Designing an antibody Fv against uroporphyrin-III C-methyltransferase

A loop tryptophan, contacted through both its ring and its backbone, was the landmark of this site on uroporphyrin-III C-methyltransferase. The binder was an antibody Fv. All structures and effects on binding were computed rather than measured, so they may be mistaken.

Target sequence: MGTITARRSYDDAPHAHEKRYLVERLWPRGVRKEDLALDGWLKDVAPSPELRQWFGHDPAKWEEFRRRYIAELDAHPESWRPLLEAARTHDVVLLYSARDETHNNAVVLRDYLRKKTQRAGR

Starting design: VH: QVQLQESGPGLVKPSETLSVTCTVSGGSGSISDYFWGWIRQPPGKGLEWIGSIVPSELPLYNPSLKSRVTISVDTSKNQFSLKLSSVTAADTAVYYCARYLEVDDDDSGGIPLVAFDHWGQGTLVTVSS VL: DIQMTQSPSTLSASVGDSVTITCRASQSIYNELAWYQQKPGKAPKLLIYKASNLHSGVPSRFSGSGSGTEFTLTISSLQPDDFATYYCQQSSSSVTTFGQGTKLEIK

Co-folded model of the target and the binder:
Amino acid sequence: MGTITARRSYDDAPHAHEKRYLVERLWPRGVRKEDLALDGWLKDVAPSPELRQWFGHDPAKWEEFRRRYIAELDAHPESWRPLLEAARTHDVVLLYSARDETHNNAVVLRDYLRKKTQRAGR
Amino acid sequence: QVQLQESGPGLVKPSETLSVTCTVSGGSGSISDYFWGWIRQPPGKGLEWIGSIVPSELPLYNPSLKSRVTISVDTSKNQFSLKLSSVTAADTAVYYCARYLEVDDDDSGGIPLVAFDHWGQGTLVTVSS
Amino acid sequence: DIQMTQSPSTLSASVGDSVTITCRASQSIYNELAWYQQKPGKAPKLLIYKASNLHSGVPSRFSGSGSGTEFTLTISSLQPDDFATYYCQQSSSSVTTFGQGTKLEIK
């Protein structure tokens, strides 16, 4: 199984042997399309517009955001199943736009997917 | 003002490949500055999204067509194209190219895929023996 | 895929009337809905985006409302130019879908 990591799209530099997915609903402003070298834009796996707006990057809301986003992921396995499949054979990079590198959607998704690979390995 | 013009074969035989090209002219940007889409409409019926493209990325495709569709860009000619393979009579339609409306999202400043504000005139492609 | 169901399929009205067309999504699409007008032989024309935002150049007698799964397009004081077919479109999913259309006919 390959690794699953989160990396900020604005700080990104492609590495060999990785599959790269943008996990945001919006294209990052000012980033040229060719500069991301994406294997996919998975907007459906990102938090719902309602959840994102409610969260508003407020660290005080982090634990509740995490719970609500996990519930959204549980309800829509089709949105993240391609990421698990890619991780069987490649390192997977989850690209995100937030300035906060610890309290963002990609960190939640990374941890969620890591747990799924542990269960599949049983 | 930006103008989009489809050009296509008019008639295609069953099992062959349908090809339509959208030529973009006028306006103040290059094809690389916007997001684009292909939409079709069978005569007397509703609209069906075929796929969308962000230049130099993999296109987004309608899952019902994904195995048969290819969308490509030629930036030097300011064109993007649609190919649909293994066609049947069900693929007879007016084919439209369109440009996505540019809006900012209030809270992130990113670029959403929202709606199509500029459309070509459409070109009818008939699949018949 | 998110299914978009419009009602009614056909609507008859007179100049000066007010009419409402509805669009229902099979799951929440938040406010990510657009409305289009299409006349025979012509490409669709964008009227409303994000459920309620009037597109540039569209007359103020057009208005949109709704969120979640239920949306309406209202046309007040119908003009002769308004008799056309109307489509809703969701952009919430990466797979964009349209409603089947509502034909607005002159009575």

Binder residues are labelled VH or VL, and unlabelled residues belong to the target. Numbering runs sequentially along each chain, with no antibody scheme. The starting design served as the first lead.

1. It would seem from the prediction that VH Asp105Tyr left affinity lower. The CDR-H3 aspartate had no stable partner, whereas the tyrosine lay against Arg29 and hydrogen-bonded to it, and VH Ser56 reached Lys33. These added contacts did not explain the decline.

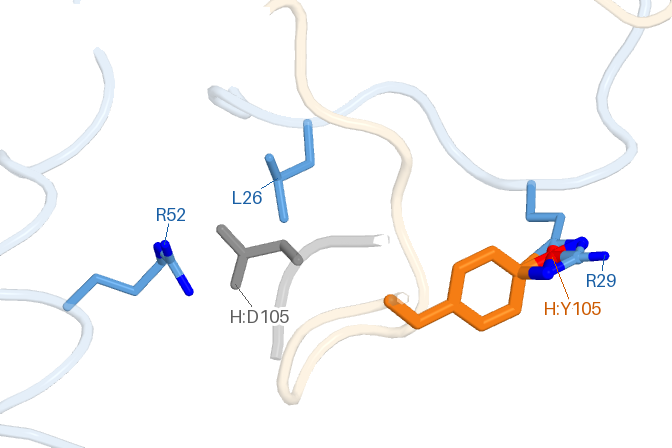
VH Asp105Tyr near Leu26, Arg29 and Arg52, with the old side chain gray, the new one orange and target residues blue. In every panel, a dashed line is a polar contact in that particular model; a bond that most other predictions lack is treated as absent in the text.

2. Consider VH Pro112Thr, which tended to leave predicted binding alone. The CDR-H3 proline rested on Leu26, which threonine only grazed. VL Ser92 gained a hydrogen bond to Arg25, perhaps offsetting contacts that VL Ser94 lost with Lys43 and Asp44. The current lead kept its proline.

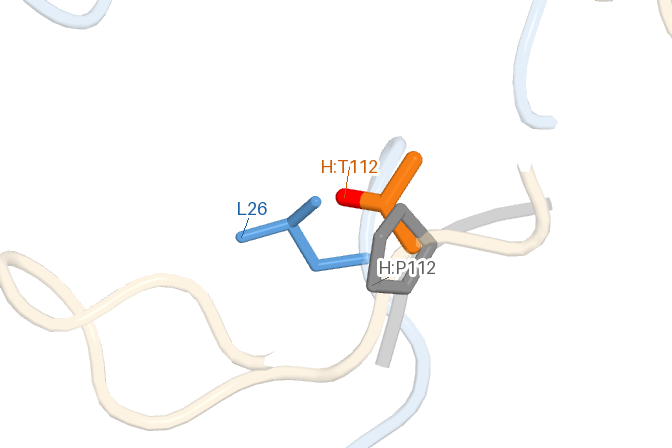
VH Pro112Thr beside Leu26.

3. Looking at VH Gly109Tyr, the computed verdict was favorable. Glycine had merely brushed Arg29, but tyrosine reached from CDR-H3 to His57, offering a ring for packing and a hydrogen bond. This new attachment probably helped, as may an added hydrogen bond from VL Ser92 to Arg25. The candidate became the current lead.

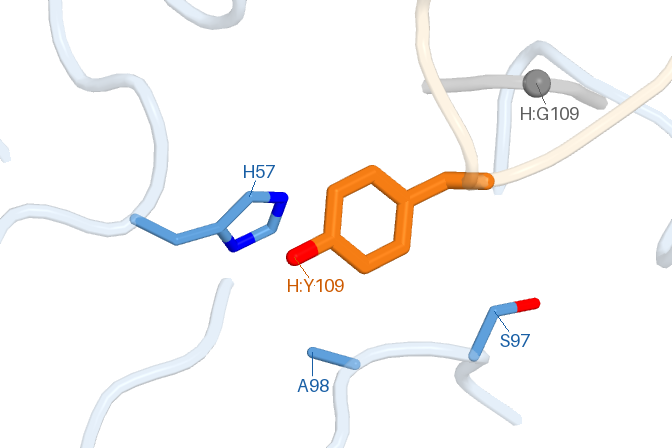
VH Gly109Tyr with His57, Ser97 and Ala98, the old binder overlaid on the new pose.

4. The VH Asp104Ile mutation severely compromised predicted affinity. The CDR-H3 aspartate had no lasting contact and isoleucine scarcely met Arg29, so the contacts gave little explanation. Losing negative charge near an arginine was one possible cause.

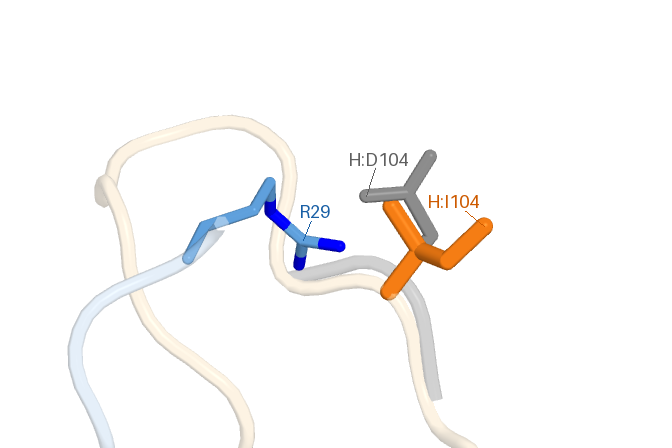
VH Asp104Ile near Arg29.

5. The VH Asp107Phe change was neutral for modelled binding. A salt bridge from CDR-H3 to Arg52 disappeared and the ring found no regular partner, suggesting that this bridge contributed little. The mutation was not carried forward.

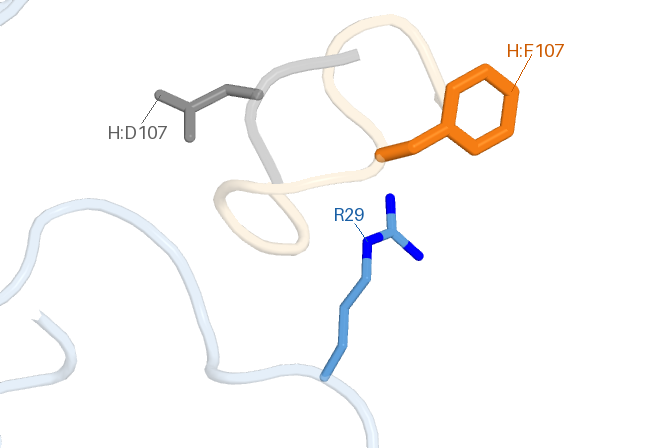
VH Asp107Phe with Arg29, the old binder overlaid on the new pose.

6. The VH Val54Ile variant was predicted to be a worse binder than the current lead. Either side chain at this CDR-H2 position touched Trp27 and Trp41, but the extra carbon apparently disturbed its neighbors. VH Glu57 lost its salt bridge to Lys33 and VH Ser56 left Trp27, while VH Phe35 and VH Pro55 gained packing.

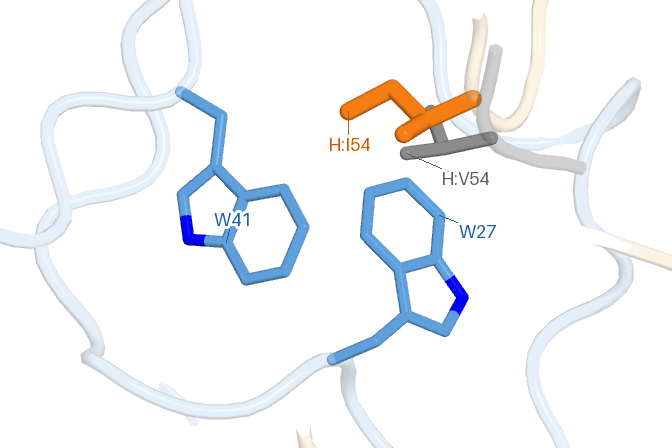
VH Val54Ile beside Trp27 and Trp41.

7. It would seem that VH Val54Ile together with VH Asp104Ile left computed affinity lower. VH Ile54 still met both tryptophans, VH Ile104 was as unengaged as the aspartate, and VH Phe35 reached Trp41. Each mutation had hurt alone, yet the pair cost less than VH Asp104Ile by itself, which the contacts did not explain.

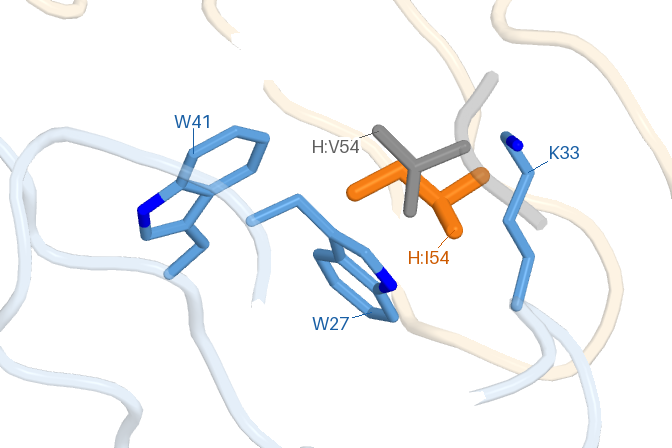
VH Val54Ile with Trp27, Lys33 and Trp41.

8. Consider VL Tyr30Arg, which worsened predicted binding greatly. The CDR-L1 tyrosine had covered Ser48, Pro49 and Glu50 at the start of a helix. Arginine retained the latter two, forming a salt bridge with Glu50 and a hydrogen bond to Gln53. However, CDR-L3 lost hydrogen bonds to Arg25, Lys43 and Asp44, which plausibly outweighed the new charge pair.

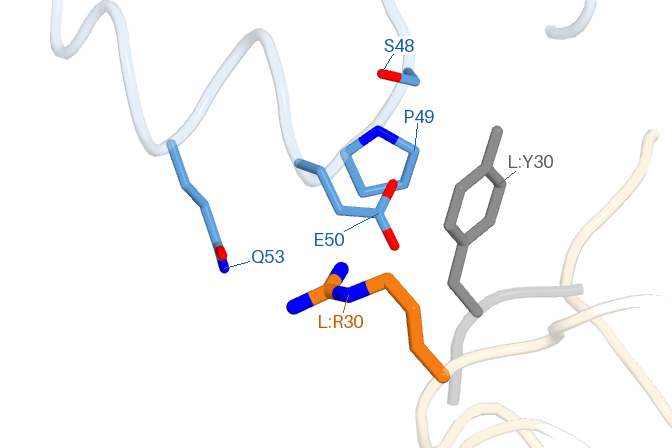
VL Tyr30Arg with Ser48, Pro49, Glu50 and Gln53.

9. Looking at VH Leu60Ala, the modelled verdict was strongly unfavorable. The CDR-H2 leucine leaned on Trp41, and the shorter alanine no longer did. VH Ser56 also left Trp27 and VH Glu57 left Lys33, although VH Phe35 picked up that lysine. The leucine probably both covered the indole and steadied its own loop.

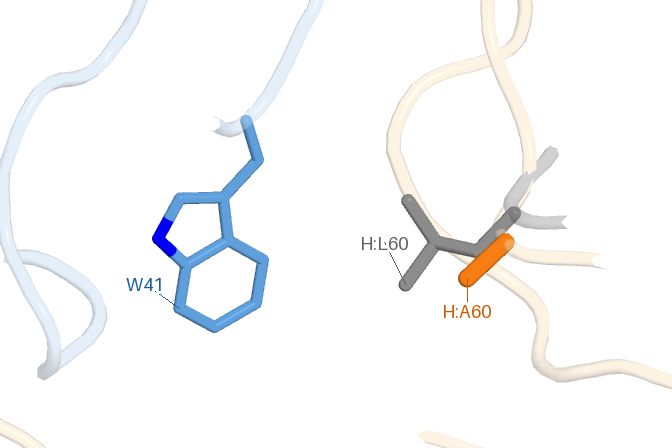
VH Leu60Ala beside Trp41.

10. The paired mutations VH Phe35Pro and VL Glu32Leu sharply compromised expected affinity. Previously the CDR-H1 phenylalanine had contacted Trp27, and the CDR-L1 glutamate had formed a salt bridge with Arg25. The candidate could not be placed reliably on the target, so its contacts were unknown and neither mutation could be blamed alone.

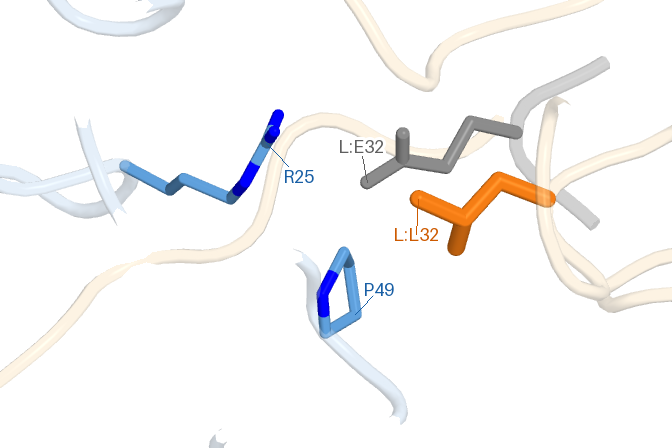
VL Glu32Leu with Arg25 and Pro49.

11. The combined change of VH Glu57Gly and VH Tyr109Gly helped predicted binding. CDR-H2 gave up its salt bridge to Lys33 and some tryptophan packing, while the restored VH Gly109 exchanged His57 for a backbone hydrogen bond to Arg29. CDR-H1 engaged more fully: VH Ser32 hydrogen-bonded to Glu34, VH Asp33 made a backbone hydrogen bond to Lys33, and VH Phe35 settled against that lysine. This became the current lead. It differed from the start only by VH Glu57Gly, so that glycine accounted for the net gain, perhaps by letting CDR-H1 approach.

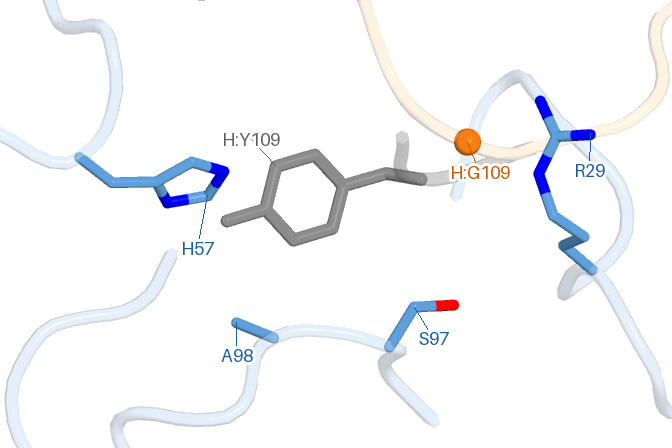
VH Tyr109Gly with Arg29, His57, Ser97 and Ala98.

12. The VH Phe35Tyr variant was modelled as a far worse binder than the current lead. Phenylalanine had nestled among Trp27, Lys33 and Trp41, and with tyrosine no trustworthy arrangement emerged. This largely nonpolar niche may have lacked room or a partner for a hydroxyl.

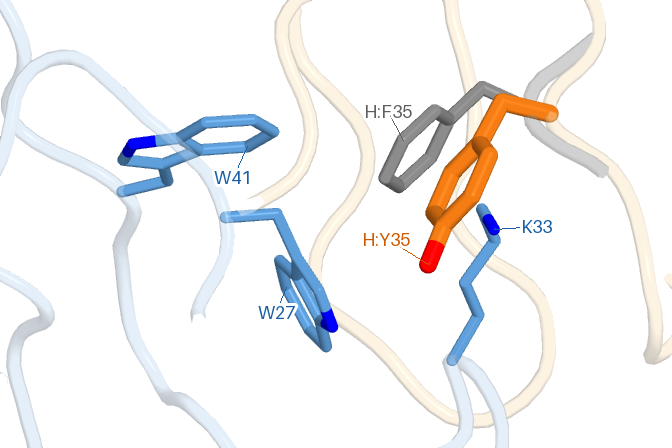
VH Phe35Tyr with Trp27, Lys33 and Trp41, the variant overlaid on the earlier design's pose.

13. It would seem that VH Ser32Gln with VH Leu113Tyr left predicted affinity much lower. The longer glutamine lost serine's hydrogen bond to Glu34, while the CDR-H3 tyrosine touched Trp41 as leucine had. VH Val54 and VH Pro55 lost packing, though VH Gly110 gained a backbone hydrogen bond to Arg29. Added bulk at either position could have displaced CDR-H2.

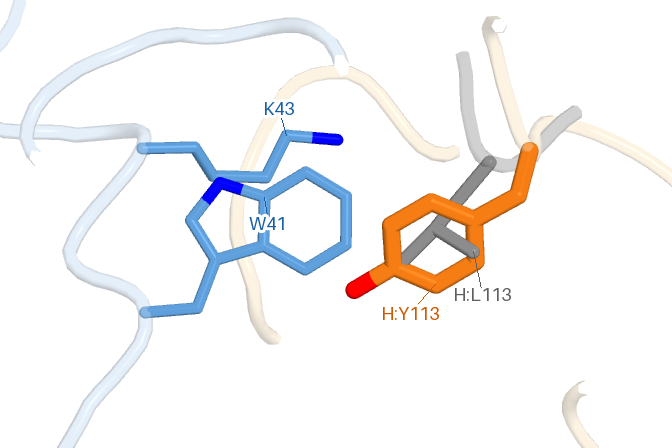
VH Leu113Tyr with Trp41 and Lys43.

14. Consider VH Leu58Tyr with VH Ser108Glu, which markedly worsened computed binding. The CDR-H2 leucine had lain along Leu38, Asp39, Gly40 and Trp41, but tyrosine met only the last two. In CDR-H3, glutamate skimmed Leu26 and Arg52 just as serine had. CDR-H1 lost contacts with Lys33 and Glu34, although VH Ser56 reached Lys33. A poorly fitting ring was plausible, but the two effects were not separated.

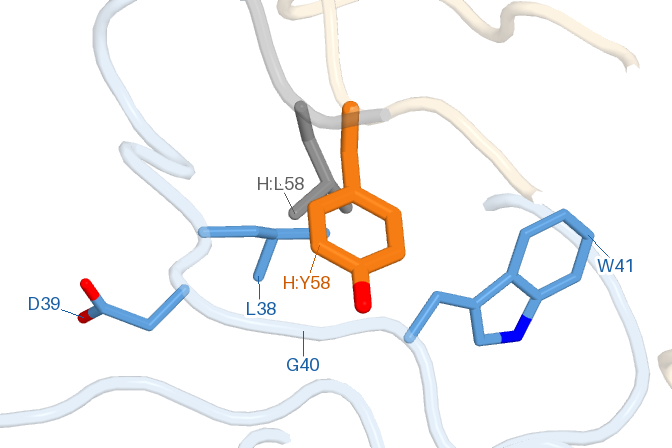
VH Leu58Tyr along Leu38, Asp39, Gly40 and Trp41.

15. Looking at VH Ser108Phe, the predicted verdict was favorable. Where serine had hardly reached the target, phenylalanine lay against the helical residues Arg52 and Gln53, whose methylenes and flat end groups likely suited a ring. VL Ser28 and VL Tyr30 gained hydrogen bonds to Glu50 and Gln53 respectively, while VH Pro55 left Glu34. This candidate became the current lead.

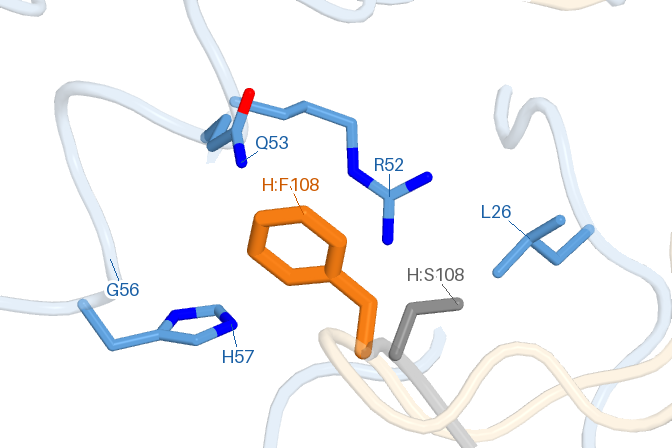
VH Ser108Phe with Leu26, Arg52, Gln53, Gly56 and His57.

16. The mutations VH Ser56Phe and VH Asp106Glu together badly compromised modelled affinity. The CDR-H2 ring added Lys33 to serine's contact with Glu34, and neither acid at VH position 106 held the target. Despite gains elsewhere, including a salt bridge from VH Asp105 to Arg52, CDR-H1 lost contacts with Lys33 and Glu34. The ring may have competed for those residues, though it was not tested alone.

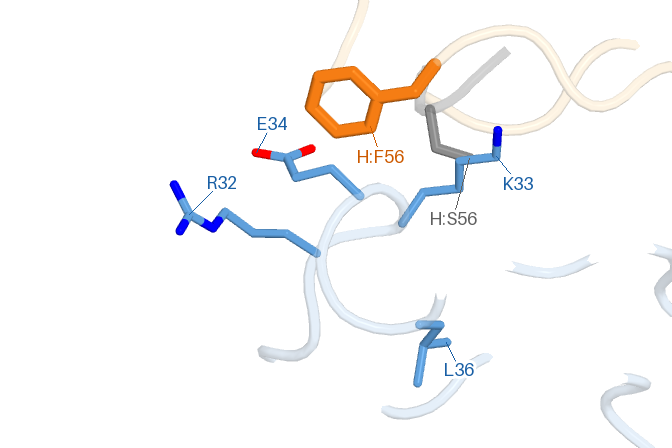
VH Ser56Phe with Arg32, Lys33, Glu34 and Leu36.

17. The double change of VL Tyr30Phe and VL Glu32Lys greatly hurt predicted binding. Phenylalanine stayed on the helix, trading the hydrogen bond to Gln53 for a backbone one to Glu50. Lysine touched Pro49 but could not replace the salt bridge to Arg25. CDR-L3 lost hydrogen bonds to Arg25 and Lys43, and VH Glu102 lost its bridge to Lys33. Charge reversal beside Arg25 was a likely contributor, but was not isolated.

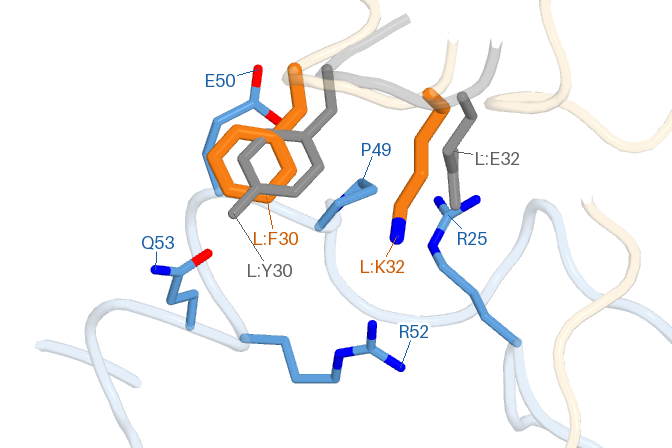
VL Tyr30Phe and VL Glu32Lys with Arg25, Pro49, Glu50, Arg52 and Gln53.

The best design was candidate 15, which carried VH Glu57Gly and VH Ser108Phe and was predicted to bind far better than the start, with a confidently modelled interface.

Final design: VH: QVQLQESGPGLVKPSETLSVTCTVSGGSGSISDYFWGWIRQPPGKGLEWIGSIVPSGLPLYNPSLKSRVTISVDTSKNQFSLKLSSVTAADTAVYYCARYLEVDDDDFGGIPLVAFDHWGQGTLVTVSS VL: DIQMTQSPSTLSASVGDSVTITCRASQSIYNELAWYQQKPGKAPKLLIYKASNLHSGVPSRFSGSGSGTEFTLTISSLQPDDFATYYCQQSSSSVTTFGQGTKLEIK

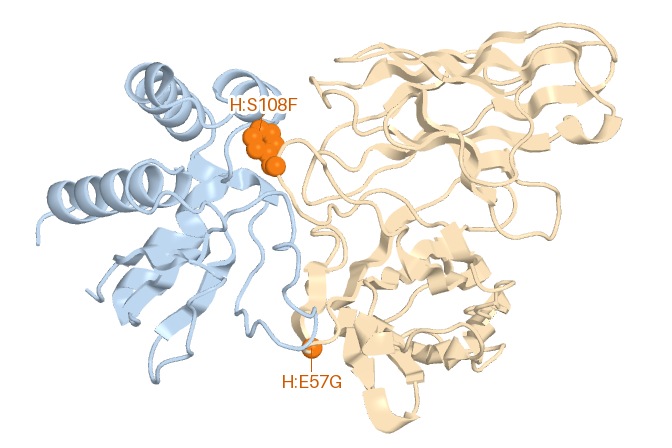
The final complex, with the target pale blue, the binder pale orange and side chains that differ from the start as orange spheres.

Overall, the predictions favored closely fitted nonpolar side chains around Trp27, Trp41 and the adjoining loop: phenylalanine at VH 35, valine at VH 54, and leucines at VH 58, 60 and 113. They preferred glycine at VH 57, and aromatic rings at VH 108 and VL 30 against the helix spanning Pro49 to Gln53. In the favored design, VH Ile111 paired with the Trp27 backbone, VH Ser32 bonded to Glu34, and CDR-L3 serines held Arg25, Lys43 and Asp44. Acids at VL 32, VH 102 and VH 104 met Arg25, Lys33 and Arg29 respectively.

The predictions argued against enlarging or trimming the side chains around the tryptophans, and against replacing the aspartates at VH 104 and 105 with bulky uncharged residues. A new salt bridge was no assurance of better predicted binding, particularly when hydrogen bonds from CDR-H1 or CDR-L3 were lost along with it.